# Mutating a minibinder against a cyclovirus Rep endonuclease domain

The target is the endonuclease domain of the replication-associated protein (Rep) of Human associated cyclovirus 1, a CRESS-DNA virus.

Target sequence: NSTVRRFCFTWNNYTELNYALCQEFIKKYCKYGIVGKELAPTTNTPHLQGFCNLQKPMRFSTIKKRLDNGIHIEKSMGSDTQNQTYCSKSGEFFEAGDP

Starting binder sequence: QPLQNIVKFLELMPSSADTDAVIGLSAEAGDHADKGDIRGAIRVLKKAIRVLRKLIKRVSPREKEYKRLLRVALKELERIKKELEKQ

In silico complex, binder last:
């Protein structure tokens, strides 16, 4: 159960509550974070595409507890700016903090 | 689970007797639904919705963002109740 400071996540078939939860999580725990609403290109499945640069590292299990056990999380290899560009591509997104 | 996501969301809100009550009722409704007790889940959800509506009315109009966030939670509770009523 490893820890991570900078991660990307996807959350399929989200509700507005799920989106709001991501926003509050970012405001509370992140130095920088962003979450955007997207549609999968082949299936048109709605999903949230997010990136968090946490103030303090968290275990993957803690992140899933605070958001959802069903989200896909990966350690981020890109810069905050690269992830900002990636997660904002739809034009509908929330971000907080400094990249 | 949708009801657990409401619990997680409300735990990020300012602490109060009313938010604690909605958190507890949401968790209790989730326990009923997990056991297949749909009527029990709906009964408890009605209570949670009633408490949350009262809280929303008492929040100062100056606290626009807090009120908005509470309304997001209310809409989700109502959505879940409707889904359970279909079963």
């Amino acid at each position: 159960n490893s820890t991570v400071r900078r991660f990307c996540f996807t959350w399929n078939n989200y509700t507005e509550l799920n989106y709001a939860l991501c926003q509050e999580f970012i405001k509370k725990y992140c130095k920088y974070g962003i979450v955007g609403k997207e549609l999968a290109p082949t299936t048109n499945t709605p999903h949230l595409q997010g990136f968090c640069n946490l103030q303090k590292p968290m275990r993957f299990s803690t992140i899933k507890k605070r958001l959802d056990n069903g989200i896909h999380i990966e350690k981020s290899m890109g810069s905050d700016t690269q992830n900002q560009t990636y997660c904002s591509k739809s034009g509908e997104f929330f971000e907080a903090g400094d990249p | 689970q949708p009801l657990q996501n409401i619990v997680k969301f409300l735990e990020l809100m300012p602490s109060s007797a009313d938010t604690d009550a909605v958190i507890g009722l949401s968790a209790e409704a989730g326990d009923h639904a997990d056991k297949g007790d749909i009527r029990g889940a709906i009964r408890v959800l009605k209570k949670a919705i009633r408490v949350l509506r009262k809280l929303i009315k008492r929040v100062s109009p100056r606290e626009k963002e807090y009120k908005r966030l509470l309304r997001v939670a209310l809409k989700e509770l109502e959505r879940i109740k409707k889904e359970l009523e279909k079963q």

Every verdict on binding here is computed from a predicted structure, and neither verdicts nor structures are measured.

## Trial 1: Arg68Asn

The mutation is Arg68Asn, and the binder's predicted hold on the target is neither tighter nor looser. Arg68, on the binder's fourth helix, only grazes target Gln23, and the shorter asparagine finds no lasting partner. There seems to be little here to lose. The starting sequence remains the working design.

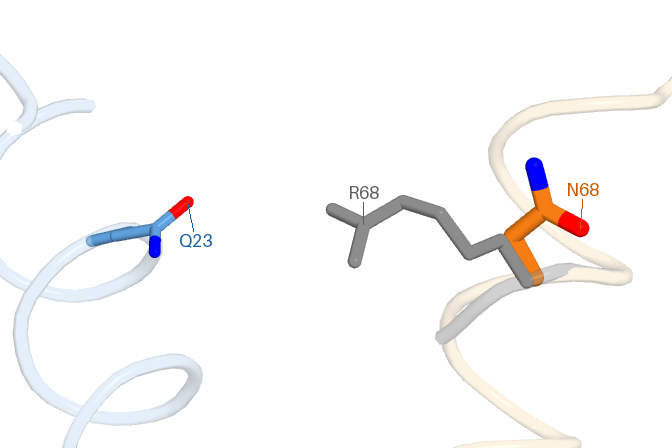
Arg68Asn near target Gln23, with the old side chain in gray, the new one in orange and the target in blue. Here and below, any dashes link polar atoms that lie close in one sampled model; the discussion ignores those that don't recur across predictions.

## Trial 2: Leu12Val and Met13Ser

Carrying Leu12Val and Met13Ser, the binder is predicted to attach far less firmly. Leu12, on its first helix, rests against target Glu24 and Lys28, and valine keeps both while adding Tyr29. In the following loop, Met13 leans on target Glu24, which serine scarcely reaches. Packing against target Trp11, Thr15 and Arg66 is lost elsewhere.

Shortening two neighboring side chains may loosen the whole fit, though neither can be blamed separately. Both mutations are dropped.

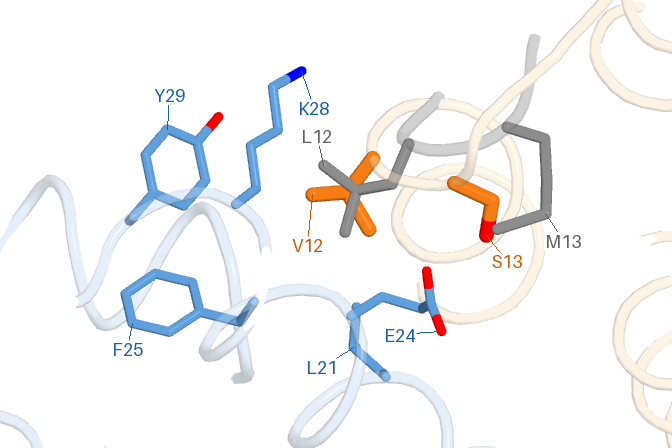
Leu12Val and Met13Ser with target Leu21, Glu24, Phe25, Lys28 and Tyr29.

## Trial 3: Leu69Tyr

Leu69Tyr on the binder brings predicted binding down relative to the working design. Leu69, on helix 4, lies against target Glu24. Tyrosine adds packing with target Ala20 and hydrogen bonds to Gln23, Glu24 and Lys27.

On helix 1, however, binder Asn5 loses its packing with target Trp11, as does binder Lys8 with target Lys65 and Arg66. The larger ring may make its local gains by shifting the other helix. Leu69 stays.

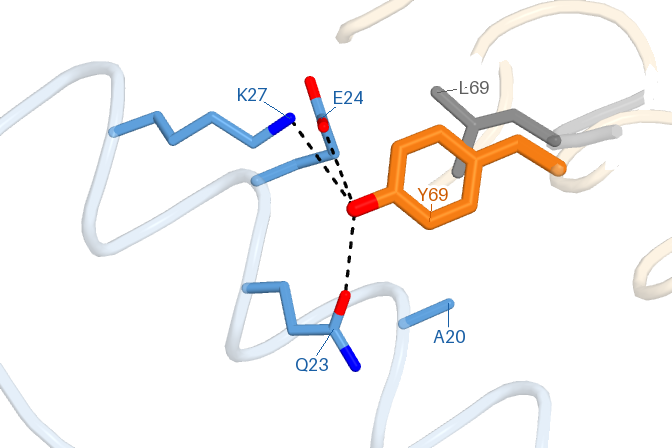
Leu69Tyr with target Ala20, Gln23, Glu24 and Lys27.

## Trial 4: Gln1Ser and Val72Ile

The mutations are Gln1Ser and Val72Ile, and the modelled hold is tighter. At the binder's N terminus, glutamine and serine alike only brush target Asp68. On helix 4, Val72 sits against target Leu17, while isoleucine, one carbon larger, also reaches Ala20.

Wider hydrophobic contact is a plausible benefit, but this trial cannot separate the two mutations. Both enter the working design.

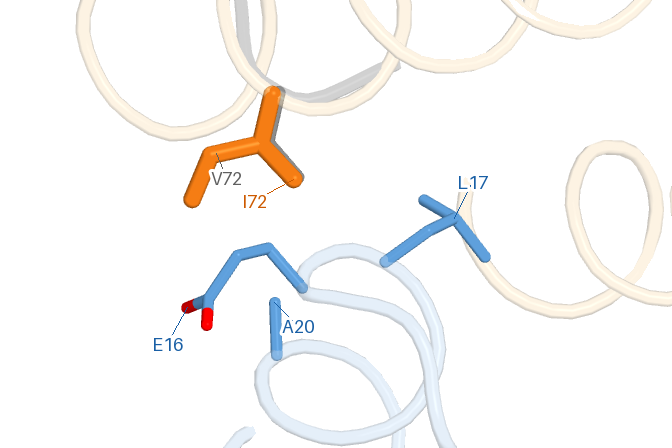
Val72Ile with target Glu16, Leu17 and Ala20.

## Trial 5: Ile23Ala

With Ile23Ala, the binder is expected to attach less firmly. Position 23 is on helix 2, where neither side chain keeps contact with the target, yet binder Asn5 loses its packing against target Trp11. Removing hydrophobic bulk may alter how the binder's own helices settle, an effect the contacts cannot confirm. The working design is unchanged.

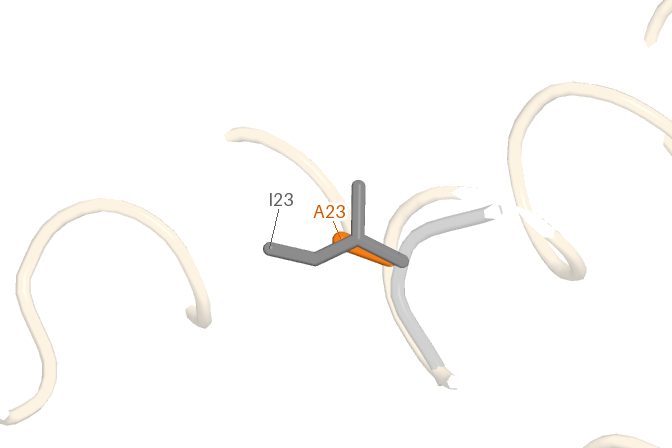
Ile23Ala, with no target residue near enough to draw.

## Trial 6: Lys8Asn, Leu69Lys and Ile72Phe

Lys8Asn, Leu69Lys and Ile72Phe together leave predicted binding flat against the working design. Binder Lys8 hydrogen-bonds to the target backbone at Lys65 and Leu67. Asparagine keeps these bonds and adds one at Arg66, though it stops packing against Lys65. Nearby, binder Asn5 gains hydrogen bonds to target Asn18 and the Leu67 backbone.

On helix 4, Lys69 forms a salt bridge with target Glu24 but sits near the like charge of target Lys27. Binder Phe72 extends to target Glu16, while binder Glu76 leaves target Thr15. Gains and costs may cancel, and the set is not adopted.

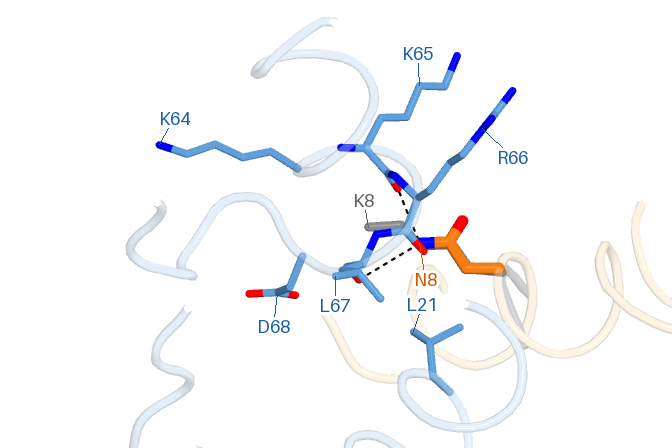
Lys8Asn with target Leu21 and the stretch from Lys64 to Asp68.

## Trial 7: Ile72Val

The mutation is Ile72Val, and the computed hold is about the same. Valine keeps target Leu17 and trades Ala20 for Glu16, so either branched side chain appears to serve.

This variant differs from the start only by Gln1Ser, which cautions against crediting isoleucine alone for trial 4. The serine may contribute, although its contacts do not show how. The working design keeps Ile72.

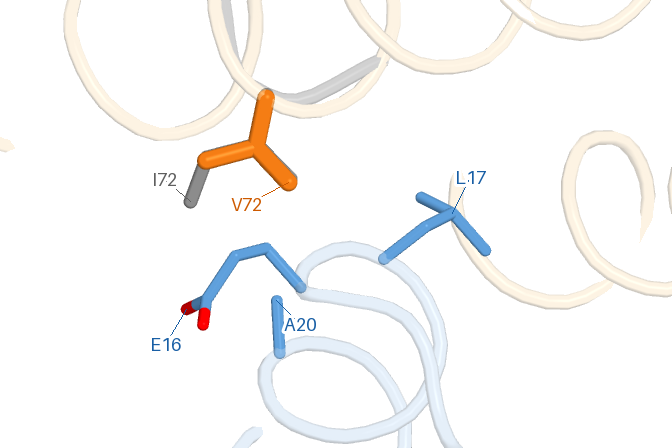
Ile72Val with target Glu16, Leu17 and Ala20.

## Trial 8: Asn5Ile and Glu76Met

Carrying Asn5Ile and Glu76Met, the binder is predicted to attach much less firmly. Binder Asn5 lies against target Trp11 and hydrogen-bonds to Asp68. Isoleucine touches both, plus target Leu17 and Leu21, but its side chain cannot form that bond. On helix 4, methionine covers target Thr15 and Leu17 just as Glu76 does.

Placing a nonpolar group against an aspartate while removing its bonding partner is probably costly, though the methionine may share the blame. Neither is kept.

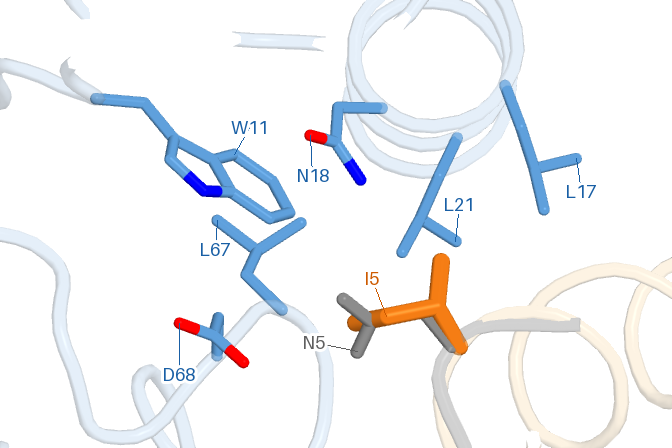
Asn5Ile with target Trp11, Leu17, Asn18, Leu21, Leu67 and Asp68.

## Trial 9: Ile6Val and Ile23Ala

With Ile6Val and Ile23Ala on the binder, predicted binding is level with the working design. At position 6 on helix 1, valine meets target Leu17 as isoleucine does, and position 23 stays off the interface. Since Ile23Ala alone is unfavorable, valine may offset it, for reasons the contacts do not reveal. The working design stays as it is.

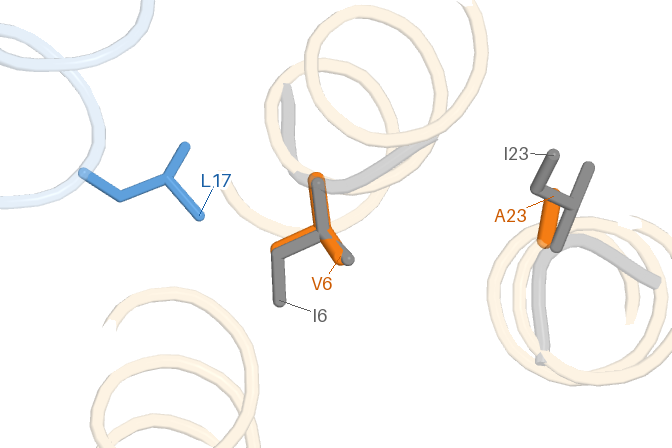
Ile6Val and Ile23Ala, with target Leu17.

## Trial 10: Glu65Trp, Leu69His and Glu76Trp

The mutations are Glu65Trp, Leu69His and Glu76Trp, and the predicted hold is far looser. In the working design, binder Glu65 forms a salt bridge with target Lys27, Leu69 skims target Glu24, and Glu76 rests on target Thr15 and Leu17.

The variant cannot be placed reliably on the target, so its contacts are unknown. Three rings on helix 4 may crowd this face, and two negative charges also disappear. All three mutations are discarded.

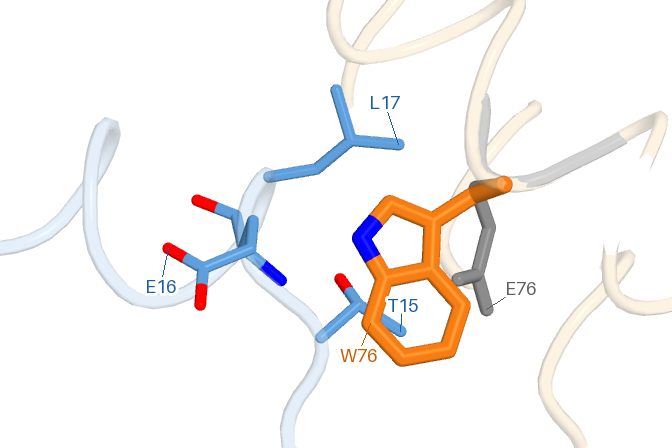
Glu76Trp with target Thr15, Glu16 and Leu17, the old binder laid onto the new pose.

## Trial 11: Lys8Asp and Phe9Trp

With Lys8Asp and Phe9Trp, the binder is expected to attach far less firmly. Binder Phe9 ordinarily nestles among Leu17, Ala20, Leu21 and Glu24 of a target helix, while its neighbor Lys8 bonds to the target backbone.

The modelled placement is too uncertain to read new contacts from. Tryptophan may be too large for the site, and aspartate cannot donate hydrogen bonds as lysine does, but either explanation is conjecture. The pair is dropped.

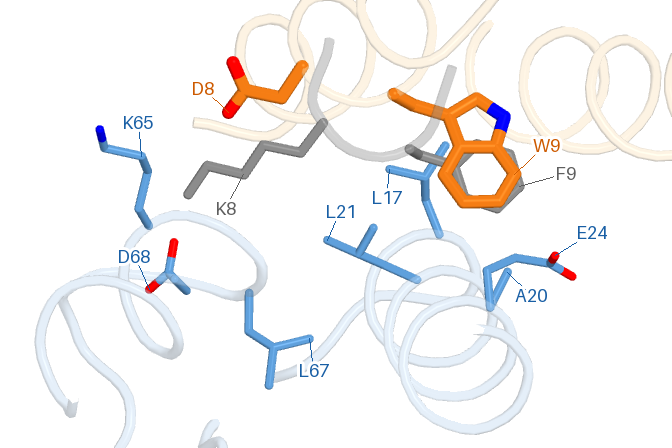
Lys8Asp and Phe9Trp with target Leu17, Ala20, Leu21, Glu24, Lys65, Leu67 and Asp68.

## Trial 12: Met13Ile

Met13Ile on the binder nudges predicted binding slightly up. Both side chains lie against target Glu24, so no new partner explains the gain. Isoleucine is less flexible than methionine and may steady this loop while preserving its hydrophobic bulk. It joins the working design.

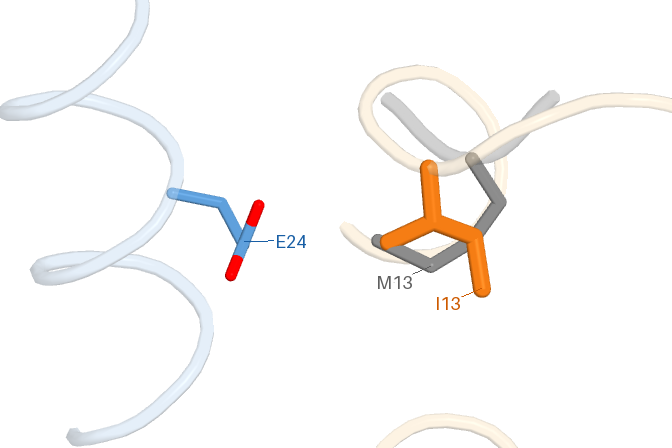
Met13Ile beside target Glu24.

## Trial 13: Asn5Trp and Leu69Arg

The mutations are Asn5Trp and Leu69Arg, and the modelled hold is much looser. Tryptophan retains the contact with target Trp11 and a hydrogen bond to Asp68, and spreads onto Leu17 and Asn18. Arginine replaces packing against target Glu24 with a salt bridge, but approaches the positive Lys27.

Meanwhile, binder Lys8 stops packing against target Lys65, and binder Glu76 slips off target Thr15. Bulk, repulsion or both may outweigh the new contacts. Neither mutation is carried forward.

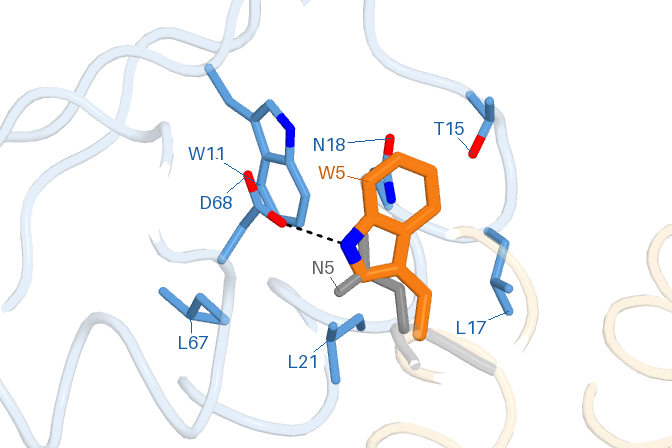
Asn5Trp with target residues including Trp11, Leu17, Asn18 and Asp68.

## Trial 14: Ile6Val, Lys8Asn and Ile23Ala

Carrying Ile6Val, Lys8Asn and Ile23Ala, the binder is predicted to attach more firmly. Its Val6 still meets target Leu17, and its Ala23 remains off the interface. Binder Asn8 keeps lysine's packing with target Leu21 and Arg66, and bonds to the backbone of Lys65 and Arg66 in place of Lys65 and Leu67. Binder Asn5 now bonds to that Leu67 backbone and to target Asn18.

The same Asn5 bonds accompany Lys8Asn in trial 6, and the other two mutations are neutral as a pair in trial 9. This suggests that the two asparagines cooperate, although Lys8Asn is never tested alone. All three mutations enter the working design.

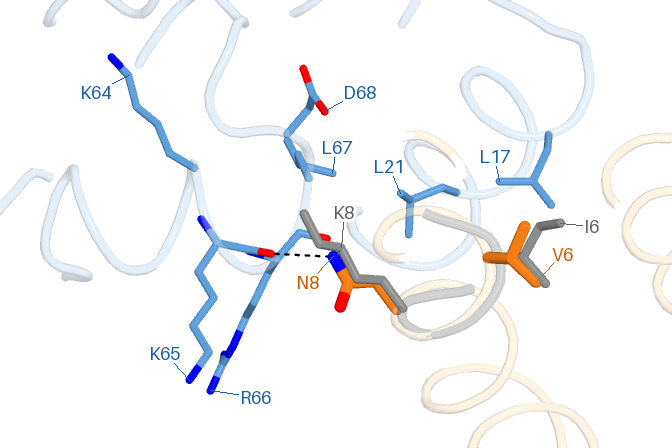
Lys8Asn and Ile6Val with target Leu17, Leu21 and Lys64 through Asp68.

## Trial 15: Asp20Glu

Asp20Glu on the binder leaves computed binding flat. The mutation preserves the charge at a helix 2 position that has no stable contact with the target. Along helix 4, Leu69 settles against target Glu24, and Glu76 and Arg79 gain contacts with target Thr15, all without evident benefit. Asp20 stays.

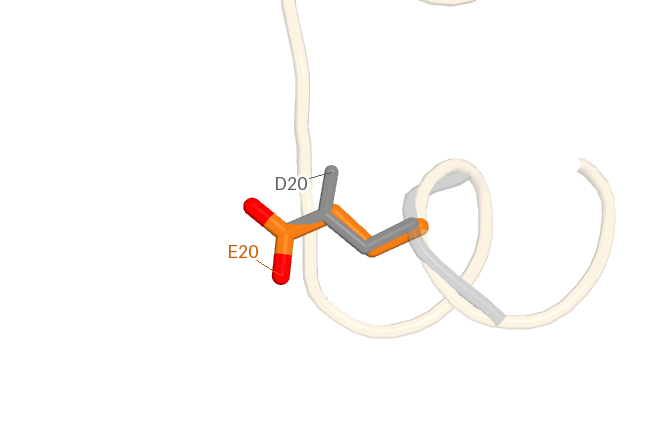
Asp20Glu, with no target residue within drawing distance.

## Trial 16: Leu12Asn and Ile72Phe

The mutations are Leu12Asn and Ile72Phe, and the predicted hold is far looser. In the working design, Leu12 now fits against target Glu24, Phe25 and Tyr29, whereas asparagine makes only glancing contacts. Binder Phe72 keeps target Ala20 but loses Leu17, which binder Val6 also leaves.

A small polar side chain probably suits the aromatic patch poorly. Phe72 appears in trial 6 without a net loss, which points toward position 12 without isolating it. Both mutations are set aside.

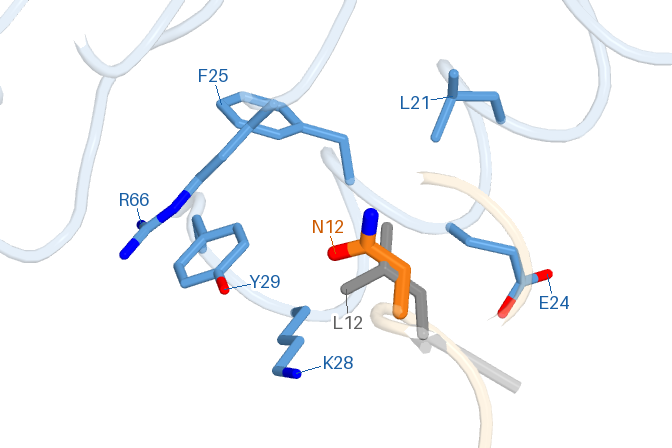
Leu12Asn with target Leu21, Glu24, Phe25, Lys28, Tyr29 and Arg66.

## Trial 17: Asn5Ile

With Asn5Ile alone, the binder is expected to attach less firmly. Isoleucine touches target Trp11, Leu17 and Asp68 but gives up the hydrogen bonds to Asn18, Asp68 and the Leu67 backbone. Binder Phe9 also loses target Glu24.

Binder Asn8 picks up the Leu67 bond, and binder Lys75 forms a salt bridge with target Glu16, but these apparently cannot replace the polar network. Asn5 stays.

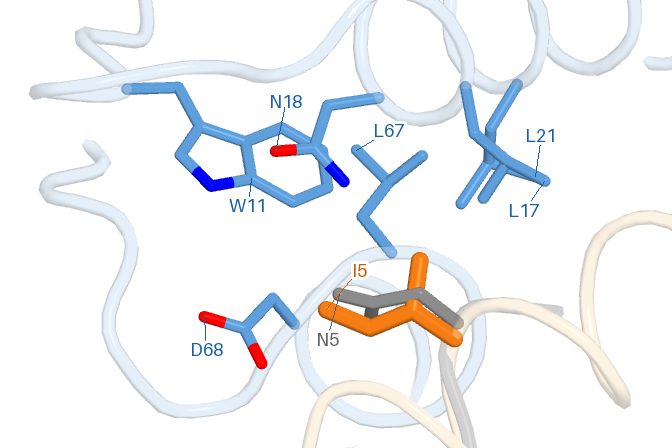
Asn5Ile among target Trp11, Leu17, Asn18, Leu21, Leu67 and Asp68.

## The resulting design

The best design of the series comes from trial 14 and carries Gln1Ser, Ile6Val, Lys8Asn, Met13Ile, Ile23Ala and Val72Ile. It is predicted to bind far better than the start, with a confidently modelled interface.

Final binder sequence: SPLQNVVNFLELIPSSADTDAVAGLSAEAGDHADKGDIRGAIRVLKKAIRVLRKLIKRVSPREKEYKRLLRIALKELERIKKELEKQ

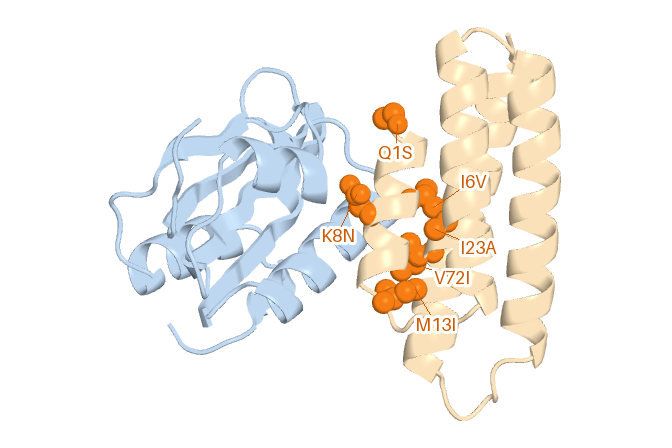
The final complex, with the target in pale blue, the binder in pale orange and side chains that differ from the start as orange spheres.

## What this target wants from a binder

The predictions favor compact hydrogen-bonding side chains at binder positions 5 and 8. Asparagines there engage target Asn18, Asp68 and the backbone from Lys65 to Leu67.

Beside this polar patch, they favor hydrophobic packing along the target helix. Binder Phe9 covers target Leu17, Ala20, Leu21 and Glu24, binder Leu12 reaches target Phe25 and Tyr29, and binder Ile13 rests on target Glu24. Valine or isoleucine at positions 6 and 72 meets target Leu17, with binder Glu76 alongside at target Thr15.

The predictions disfavor isoleucine at position 5 and tyrosine at 69. On the less certain evidence of combined mutations, they also discourage smaller or polar residues at 12 and 13, aspartate at 8, and tryptophan at 5, 9, 65 or 76. Extra contacts at one position often come with losses elsewhere, so judge each mutation by the whole interface.